Reading an antibody interface on a UPF0102 protein

The surface covered here spans one face of a helix, the strands beside it and their neighbouring loops, mixing charged side chains with nonpolar ones. It belongs to the UPF0102 protein SAMN00808754_1232, and the binder is an antibody Fv. Nothing is measured in a lab: the structures and the effect of every substitution are computed predictions.

Target: MNCGRRQKGWQGEEVAATFLKEQGYHLRERNFRCPLGEIDIVAEEGGEIVFIEVRTRSSSAFGLPQESIDFRKQNRLRRLASFYLKQRKLHGQPCRFDVVAVLLNGQGRVARIELIRGAF

Starting design: VH: EVQLVESGGGLVQPGGSLRLSCAASGFTFSKYAMSWVRQAPGKGPEWVANISGRGYSIHYVDSVKGRFTISRDNAKNSLYLQMNSLRAEDTAVYYCARLGGIENPEDYWGQGTLVTVSS VL: DIQMTQSPSSLSASVGDRVTVTCRASEFIDDDLNWYQQKPGKAPKVLIYAADKLQSGVPSRFSGSGSGTDFTLTISSLQPEDFATYYCQQEIIFIITFGQGTKLEIK

Predicted starting complex, target first:
């Protein structure tokens, strides 16, 4: 069983949520689910609805600076966001997509957090 | 009343550069995403780029990625398109637009500015 | 990328005719589809939004239908001012695609 990966994911999302609040984000929802998939965090910041993807990594080897969510997942997240906005009657609201990358050290502790505003 | 006025178009050789500007008035500019849409002679419109109100989200059509840069100056109520490495197929009328999106019917378009890239 | 394919590319019709234009999306877009009208020398103008909702000030002879991937614009009784090019347009947050257009000409 790969319980460690799911546990790191939940830990990463809790860390991301706390970090985002410290950055002035107002969290609306976590783990929004529908038939199209899932959104990790939905928040408000600067008058925008922000859809946030949380990435948790436990390797000291870092990816390339431009490593991002693949295009198919980006498009799925855009469809999910559109569904969310319609369902919450927020259509027409300005929105964006952010990424929070949480890097864990070998002991499973947070080594670094990166926030990428308007990642896609 | 919303007004969008483009400028900076002209004749340029392939490989050249141009910078388009759009002066916006009649609304709180920083609140709205803005787009550039182009239309080649005899062709339909093609969305080129957009930028969110605060400038965090920027997107391009694939054919212009790496060559064009959209930007905005919210203090000056201005939208820009820096066009580098221009090609003949970039010849078009370029519109500054505030597109309303789905469920928001209010579109606003400028008059357009002509860019001609001739070999 | 989402592709929007319109049919027909052009058509000729007389005043009073019923006209139908279709648009097909290459992927599911739900009802996130607009119809635009463009006259020569002018910017495009929204007629129909959200697949079937009539924009304010647009005559009721215009209607839209469809969802998912297949959409239709209908003009129930063509008027002289309706001779123009019609475009479908989709938007799924920041991704905007226009169809290639349908030119409607007077017969």
């Amino acid at each position: 069983m790969n319980c460690g990966r799911r546990q790191k994911g939940w830990q990463g999302e809790e860390v991301a949520a706390t970090f985002l609040k410290e950055q002035g984000y107002h969290l609306r929802e976590r783990n929004f689910r529908c038939p199209l998939g899932e959104i990790d965090i939905v928040a408000e910041e600067g008058g925008e609805i922000v859809f946030i993807e949380v990435r948790t990594r436990s390797s000291s080897a870092f990816g390339l600076p431009q490593e991002s969510i693949d295009f198919r997942k980006q498009n799925r997240l855009r469809r999910l966001a559109s569904f969310y906005l319609k369902q919450r009657k927020l259509h027409g609201q300005p929105c964006r997509f952010d990424v929070v990358a949480v890097l864990l050290n070998g002991q499973g502790r947070v080594a670094r957090i990166e926030l990428i505003r308007g990642a896609f | 009343e919303v007004q969008l006025v483009e400028s900076g178009g002209g004749l340029v050789q392939p490989g050249g550069s141009l910078r388009l500007s759009c002066a916006a008035s009649g609304f709180t500019f920083s609140k709205y995403a803005m787009s550039w849409v182009r239309q080649a002679p005899g062709k339909g419109p093609e969305w080129v780029a957009n930028i969110s109100g605060r400038g965090y989200s920027i997107h391009y059509v694939d054919s212009v990625k790496g060559r064009f840069t959209i930007s905005r100056d919210n203090a000056k109520n201005s939208l820009y398109l820096q066009m580098n490495s221009l090609r003949a197929e970039d010849t078009a009328v370029y519109y500054c637009a505030r597109l309303g999106g789905i469920e928001n019917p209010e579109d606003y378009w400028g008059q357009g500015t002509l860019v001609t890239v001739s070999s | 990328d989402i592709q929007m394919t319109q049919s027909p590319s052009s058509l000729s019709a007389s005043v009073g005719d019923r006209v139908t234009v279709t648009c097909r999306a290459s992927e599911f877009i739900d009802d996130d589809l607009n119809w635009y009208q463009q006259k020569p020398g002018k910017a495009p103008k929204v007629l129909i939004y959200a697949a079937d909702k009539l924009q304010s000030g647009v005559p009721s002879r215009f209607s839209g239908s469809g969802s998912g991937t297949d959409f239709t614009l209908t003009i129930s009784s063509l008027q002289p001012e309706d001779f123009a090019t019609y475009y479908c347009q989709q938007e799924i947050i920041f991704i905007i695609t226009f169809g290639q257009g349908t030119k409607l000409e007077i017969k």

H: and L: mark the binder's heavy and light chains, and residues without a prefix belong to the target. Numbering is sequential along each chain. Each round alters the working design, meaning the best one so far.

Round 1. With L:D31E in place, the target is predicted to be engaged as well as by the starting design. In CDR-L1, the aspartate forms a salt bridge with K86 on the target helix, while the longer glutamate finds no steady partner. Elsewhere, L:F94 gains contact with R96. L:D30 and L:D32 also pair with K86, which may make the lost bridge dispensable. The working design keeps L:D31.

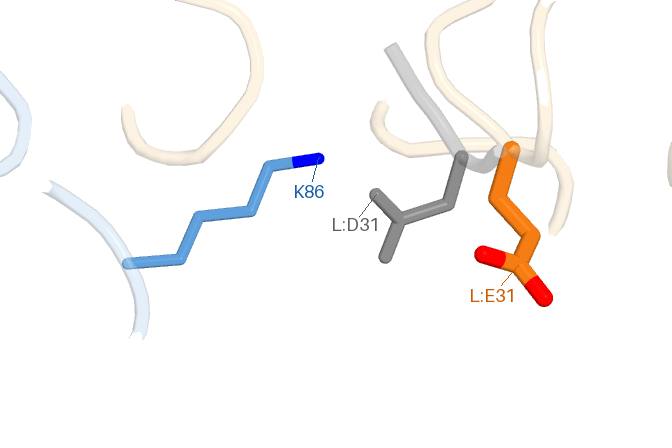
L:D31E near K86, with the old side chain in gray, the new one in orange and the target in blue. Dashes in these pictures mark polar contacts in a single prediction; the description keeps to bonds found in a majority of the models.

Round 2. As a variant of the working design, H:R54Y is predicted to be a far weaker binder. This CDR-H2 arginine forms a salt bridge with E45, hydrogen-bonds to the backbone of E45 and G46, and lies against G46 and E48. The tyrosine variant has no reliable modelled placement. Removing a positive charge from this acidic corner probably costs more than is gained by easing repulsion from nearby R96.

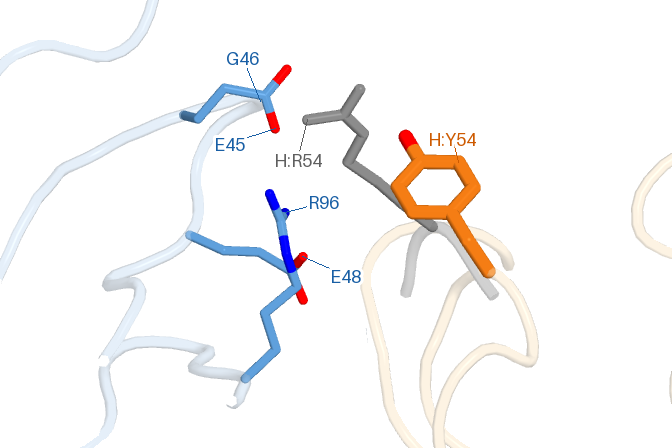
H:R54Y with target residues E45, G46, E48 and R96.

Round 3. Relative to the working design, H:H59F seems to strongly disfavor the modelled complex. The histidine, also in CDR-H2, rests against F120. Phenylalanine might look like a natural partner for that ring, yet the variant cannot be placed with confidence. The old contact does not explain this, though histidine's polar nitrogens may matter.

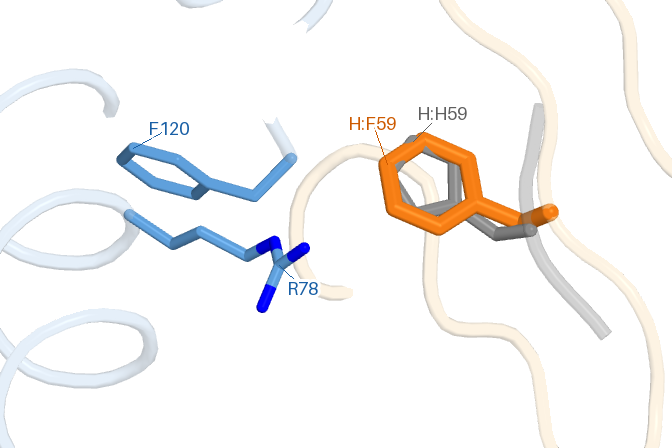
H:H59F with target residues R78 and F120.

Round 4. Under H:S57I, predicted binding is much worse. The small CDR-H2 serine only grazes R96, G118 and F120, and no dependable arrangement emerges with isoleucine. A branched, nonpolar side chain may crowd the gap or distort the loop. Evidently a position with little contact can still be sensitive.

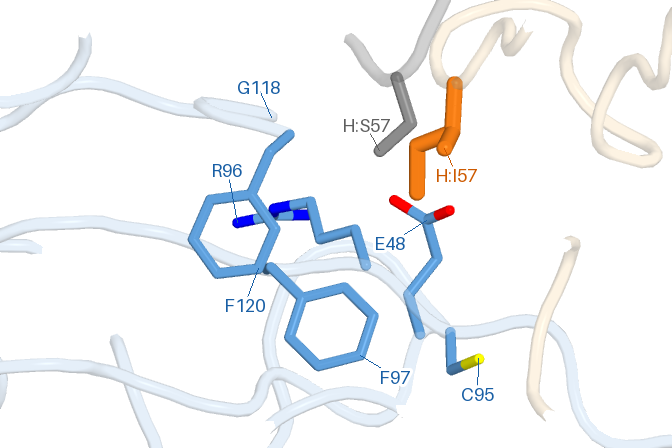
H:S57I with nearby target residues including R96, G118 and F120.

Round 5. With L:F94Y in place, the target is predicted to be engaged better than by the working design. The CDR-L3 phenylalanine sits against C95 on a target strand. Tyrosine keeps that contact and adds a hydrogen bond to the C95 backbone. Since the side chains differ only by a hydroxyl, the likely benefit is polar bonding at no cost in packing. L:F94Y joins the working design.

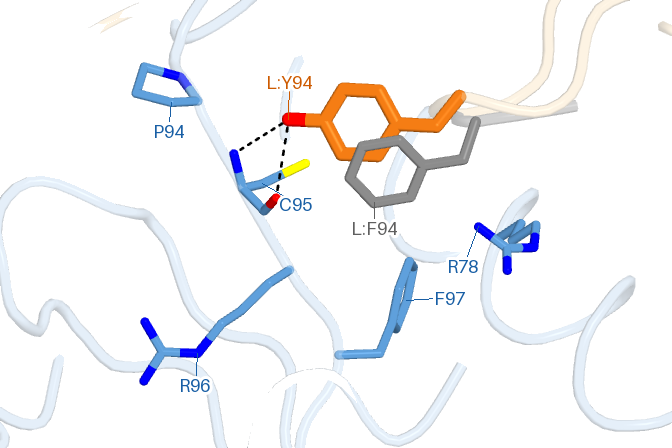
L:F94Y with target residues R78, P94, C95, R96 and F97.

Round 6. As a variant of the working design, H:I102Q/L:I29Q/L:I93E is expected to bind far more weakly. H:I102 in CDR-H3 brushes K86 and H91, and L:I29 in CDR-L1 brushes R79. L:I93 in CDR-L3 is more deeply involved, nestling against R78, S82, C95 and F97 while its backbone hydrogen-bonds to R78. The variant's position on the target is uncertain. Putting a charge into that partly nonpolar site is a plausible cause, but the three substitutions cannot be judged separately, and none is kept.

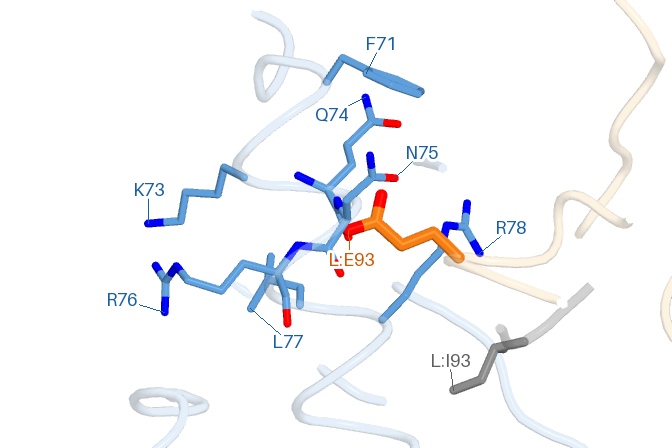
L:I93E laid onto the earlier design's pose, with target residues including F71, N75 and R78.

Round 7. Relative to the working design, L:I92L seems to leave predicted complex formation essentially unaffected. The CDR-L3 isoleucine lies along R78 and R79 on the helix, and leucine additionally reaches N75. Meanwhile, H:R54 loses its hydrogen bond to the E45 backbone. Either nonpolar shape appears to suit the hydrocarbon stems of these arginines. The working design stays as it is.

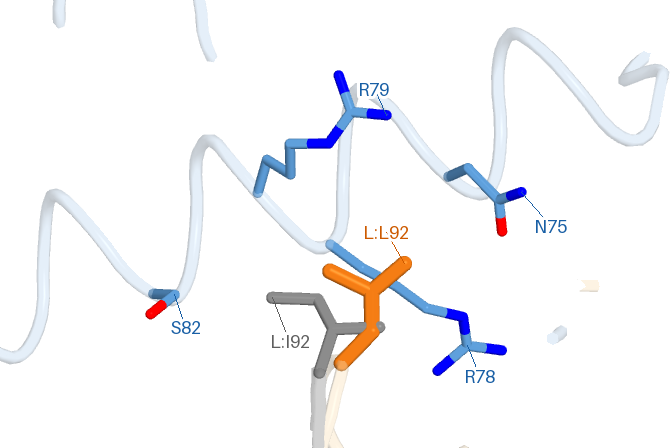
L:I92L with target residues N75, R78, R79 and S82.

Round 8. Under L:I95R, computed binding is far worse. This CDR-L3 isoleucine leans on R78, and the arginine variant yields no trustworthy model of the complex. The substitution trades a compact nonpolar surface for a long, positive side chain beside another positive one, so repulsion is a reasonable explanation.

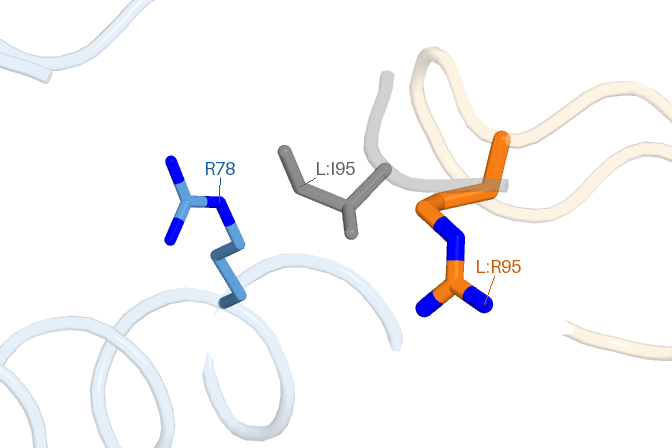
L:I95R next to target residue R78.

Round 9. With L:F28W in place, the target is predicted to be engaged about as well as by the working design. The CDR-L1 phenylalanine hydrogen-bonds to R79 through its backbone, whereas tryptophan makes only glancing contact there. H:R54 also loses touch with E48. The larger ring appears to find nothing useful to cover, and it is not carried forward.

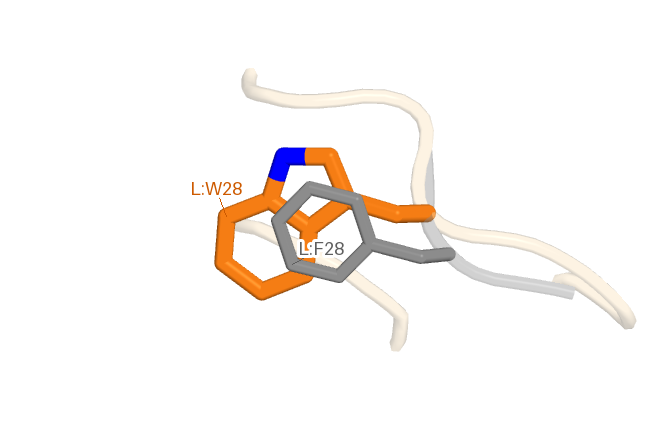
L:F28W, with no target residue close enough to be drawn.

Round 10. As a variant of the working design, which now carries L:Y94, H:H59F is predicted to be a weaker binder. In this background the histidine hydrogen-bonds to R78. Phenylalanine rests against R78 and F120 but has no side-chain atom able to make that bond. The setback is milder than in round 3, yet both results suggest that a polar ring suits this position better than a purely nonpolar one.

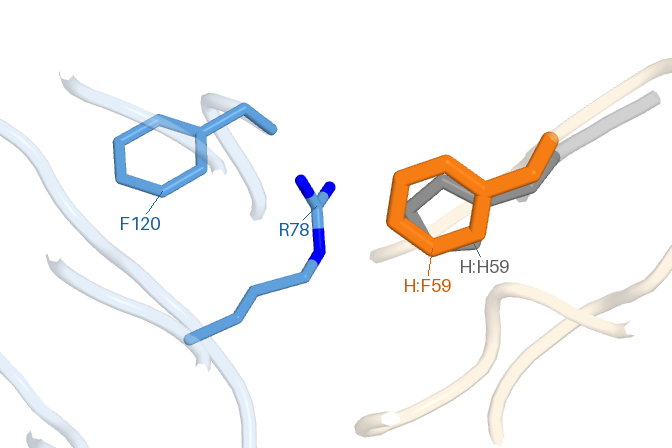
H:H59F in the L:Y94 background, with target residues R78 and F120.

Round 11. Relative to the working design, H:Y56L seems to favor the modelled complex. The CDR-H2 tyrosine lies against R96 and R117 on the target strands, while leucine keeps only the R96 contact in this model. The contacts alone do not account for the gain, although a smaller side chain may let the loop settle more comfortably. H:Y56L is carried forward.

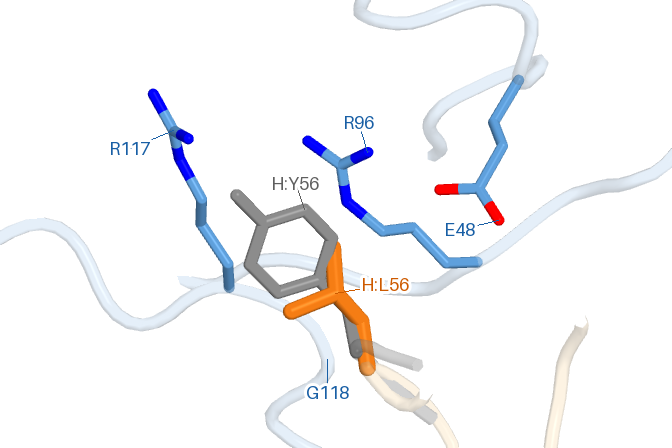
H:Y56L with target residues E48, R96, R117 and G118.

Round 12. Under H:S52I/H:L56Y/L:Y94H, predicted binding is worse. In CDR-H2, H:S52 only skims E48, whereas isoleucine meets R96, and the restored tyrosine again touches R96 and R117. L:H94 preserves both the packing and the backbone hydrogen bond at C95. Elsewhere, H:S57 gains a hydrogen bond to the F120 backbone and H:R54 moves away from R117, but H:R54 loses a salt bridge with E48 and L:I93 loses packing against R78. Undoing round 11 probably contributes, though no single substitution can be blamed. All three are dropped.

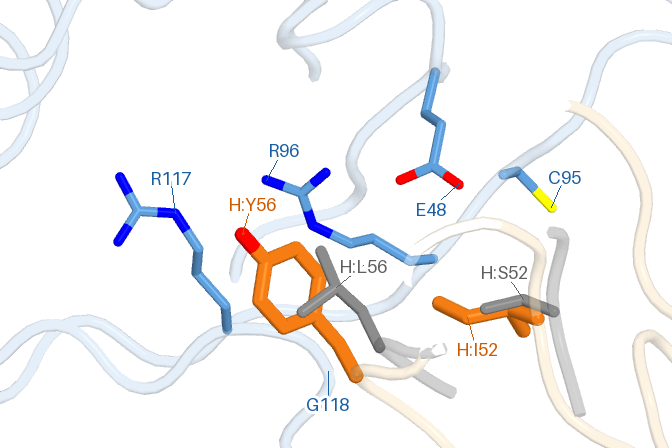
H:L56Y and H:S52I with target residues E48, C95, R96, R117 and G118.

Round 13. With H:G53I/H:G55S/L:I92L in place, the target is predicted to be engaged better than by the working design. Neither CDR-H2 glycine has a steady partner. H:I53 now fits against G47, E48 and P94, H:S55 still makes no lasting contact, and L:L92 again adds N75. In CDR-H3, H:I102 gains packing against K86 and H:E103 a hydrogen bond to H91, while H:R54 gives up its E48 contact and its hydrogen bonds to the E45 and G46 backbone. L:I92L was neutral alone, so the new nonpolar surface of H:I53 is an appealing explanation, but it is not isolated here. All three enter the working design.

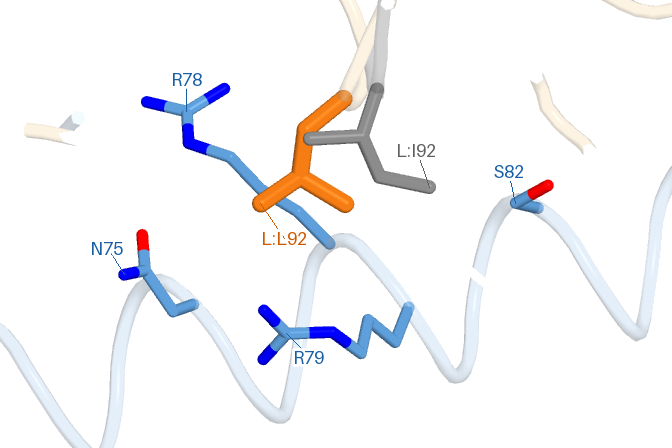
L:I92L, one of this round's substitutions, with target residues N75, R78, R79 and S82.

Round 14. As a variant of the working design, H:E103D/H:N104D/L:I93F is expected to be a far weaker binder. In CDR-H3, H:E103 touches K86 and hydrogen-bonds to H91, and H:N104 rests on G92. L:I93 sits among A81, S82, C95 and F97. No convincing docked arrangement is found for the variant. The shorter aspartate may fall short of H91, the added charge may not suit G92, or phenylalanine may overfill its site. This round cannot tell these apart, and the working design is unchanged.

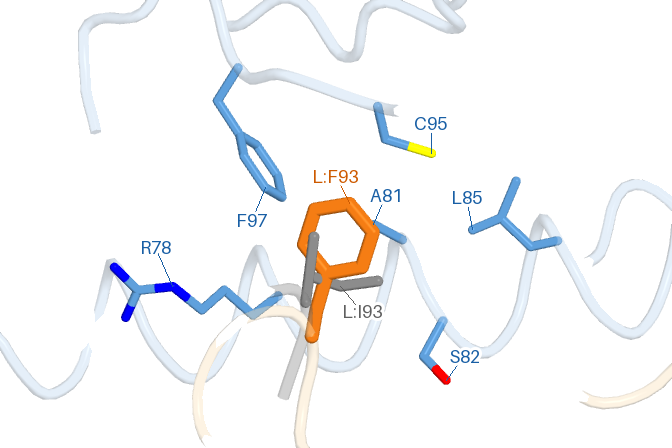
L:I93F with target residues R78, A81, S82, L85, C95 and F97.

Round 15. Relative to the working design, H:I53H seems to disfavor the predicted complex. Histidine keeps the E48 contact and hydrogen-bonds to the G46 backbone, as H:R54 now does again, but it loses isoleucine's packing against G47 and P94. Nonpolar fit appears to be worth more here than the added hydrogen bonds, so H:I53 stays.

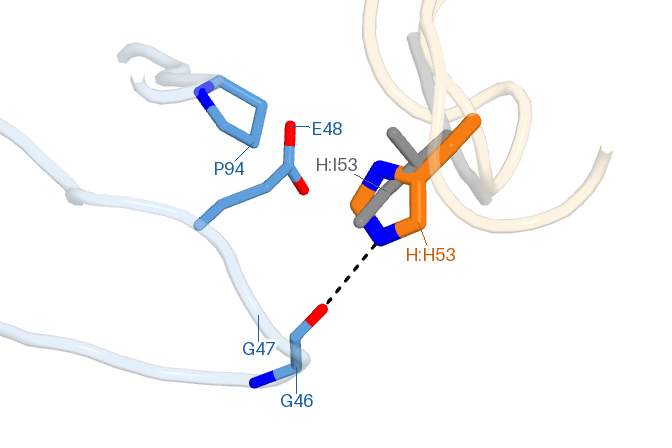
H:I53H with target residues G46, G47, E48 and P94.

The best design overall comes from round 13. It carries H:G53I/H:G55S/H:Y56L/L:I92L/L:F94Y, has a confidently modelled interface and is predicted to bind far better than the starting design.

Final design: VH: EVQLVESGGGLVQPGGSLRLSCAASGFTFSKYAMSWVRQAPGKGPEWVANISIRSLSIHYVDSVKGRFTISRDNAKNSLYLQMNSLRAEDTAVYYCARLGGIENPEDYWGQGTLVTVSS VL: DIQMTQSPSSLSASVGDRVTVTCRASEFIDDDLNWYQQKPGKAPKVLIYAADKLQSGVPSRFSGSGSGTDFTLTISSLQPEDFATYYCQQELIYIITFGQGTKLEIK

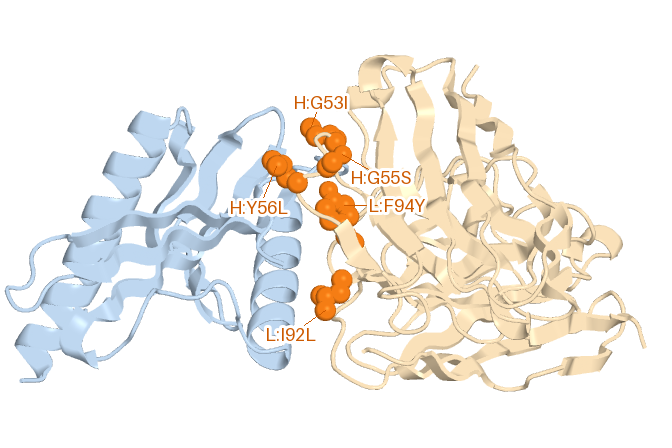
The whole final complex, with the target in pale blue, the binder in pale orange and the side chains that differ from the start as orange spheres.

On the target's helix and the adjoining strand, the predictions favor a largely nonpolar CDR-L3: isoleucine or leucine at L:92, isoleucine at L:95 against R78, and tyrosine at L:94 to bond with the C95 backbone. Isoleucine at L:93 is worth keeping, although its replacements were only tried in combinations. Acidic CDR-L1 residues meet R79 and K86, with some slack at L:31, while H:E103 reaches H91.

In CDR-H2, the predictions favor isoleucine at H:53 against G47 and P94, arginine at H:54 facing E45, leucine at H:56 along R96, a small serine at H:57 and histidine at H:59 near R78. They argue against a positive charge at L:95, branched bulk at H:57, tyrosine at H:54 and phenylalanine at H:59, and against trading the packing at H:53 for hydrogen bonds.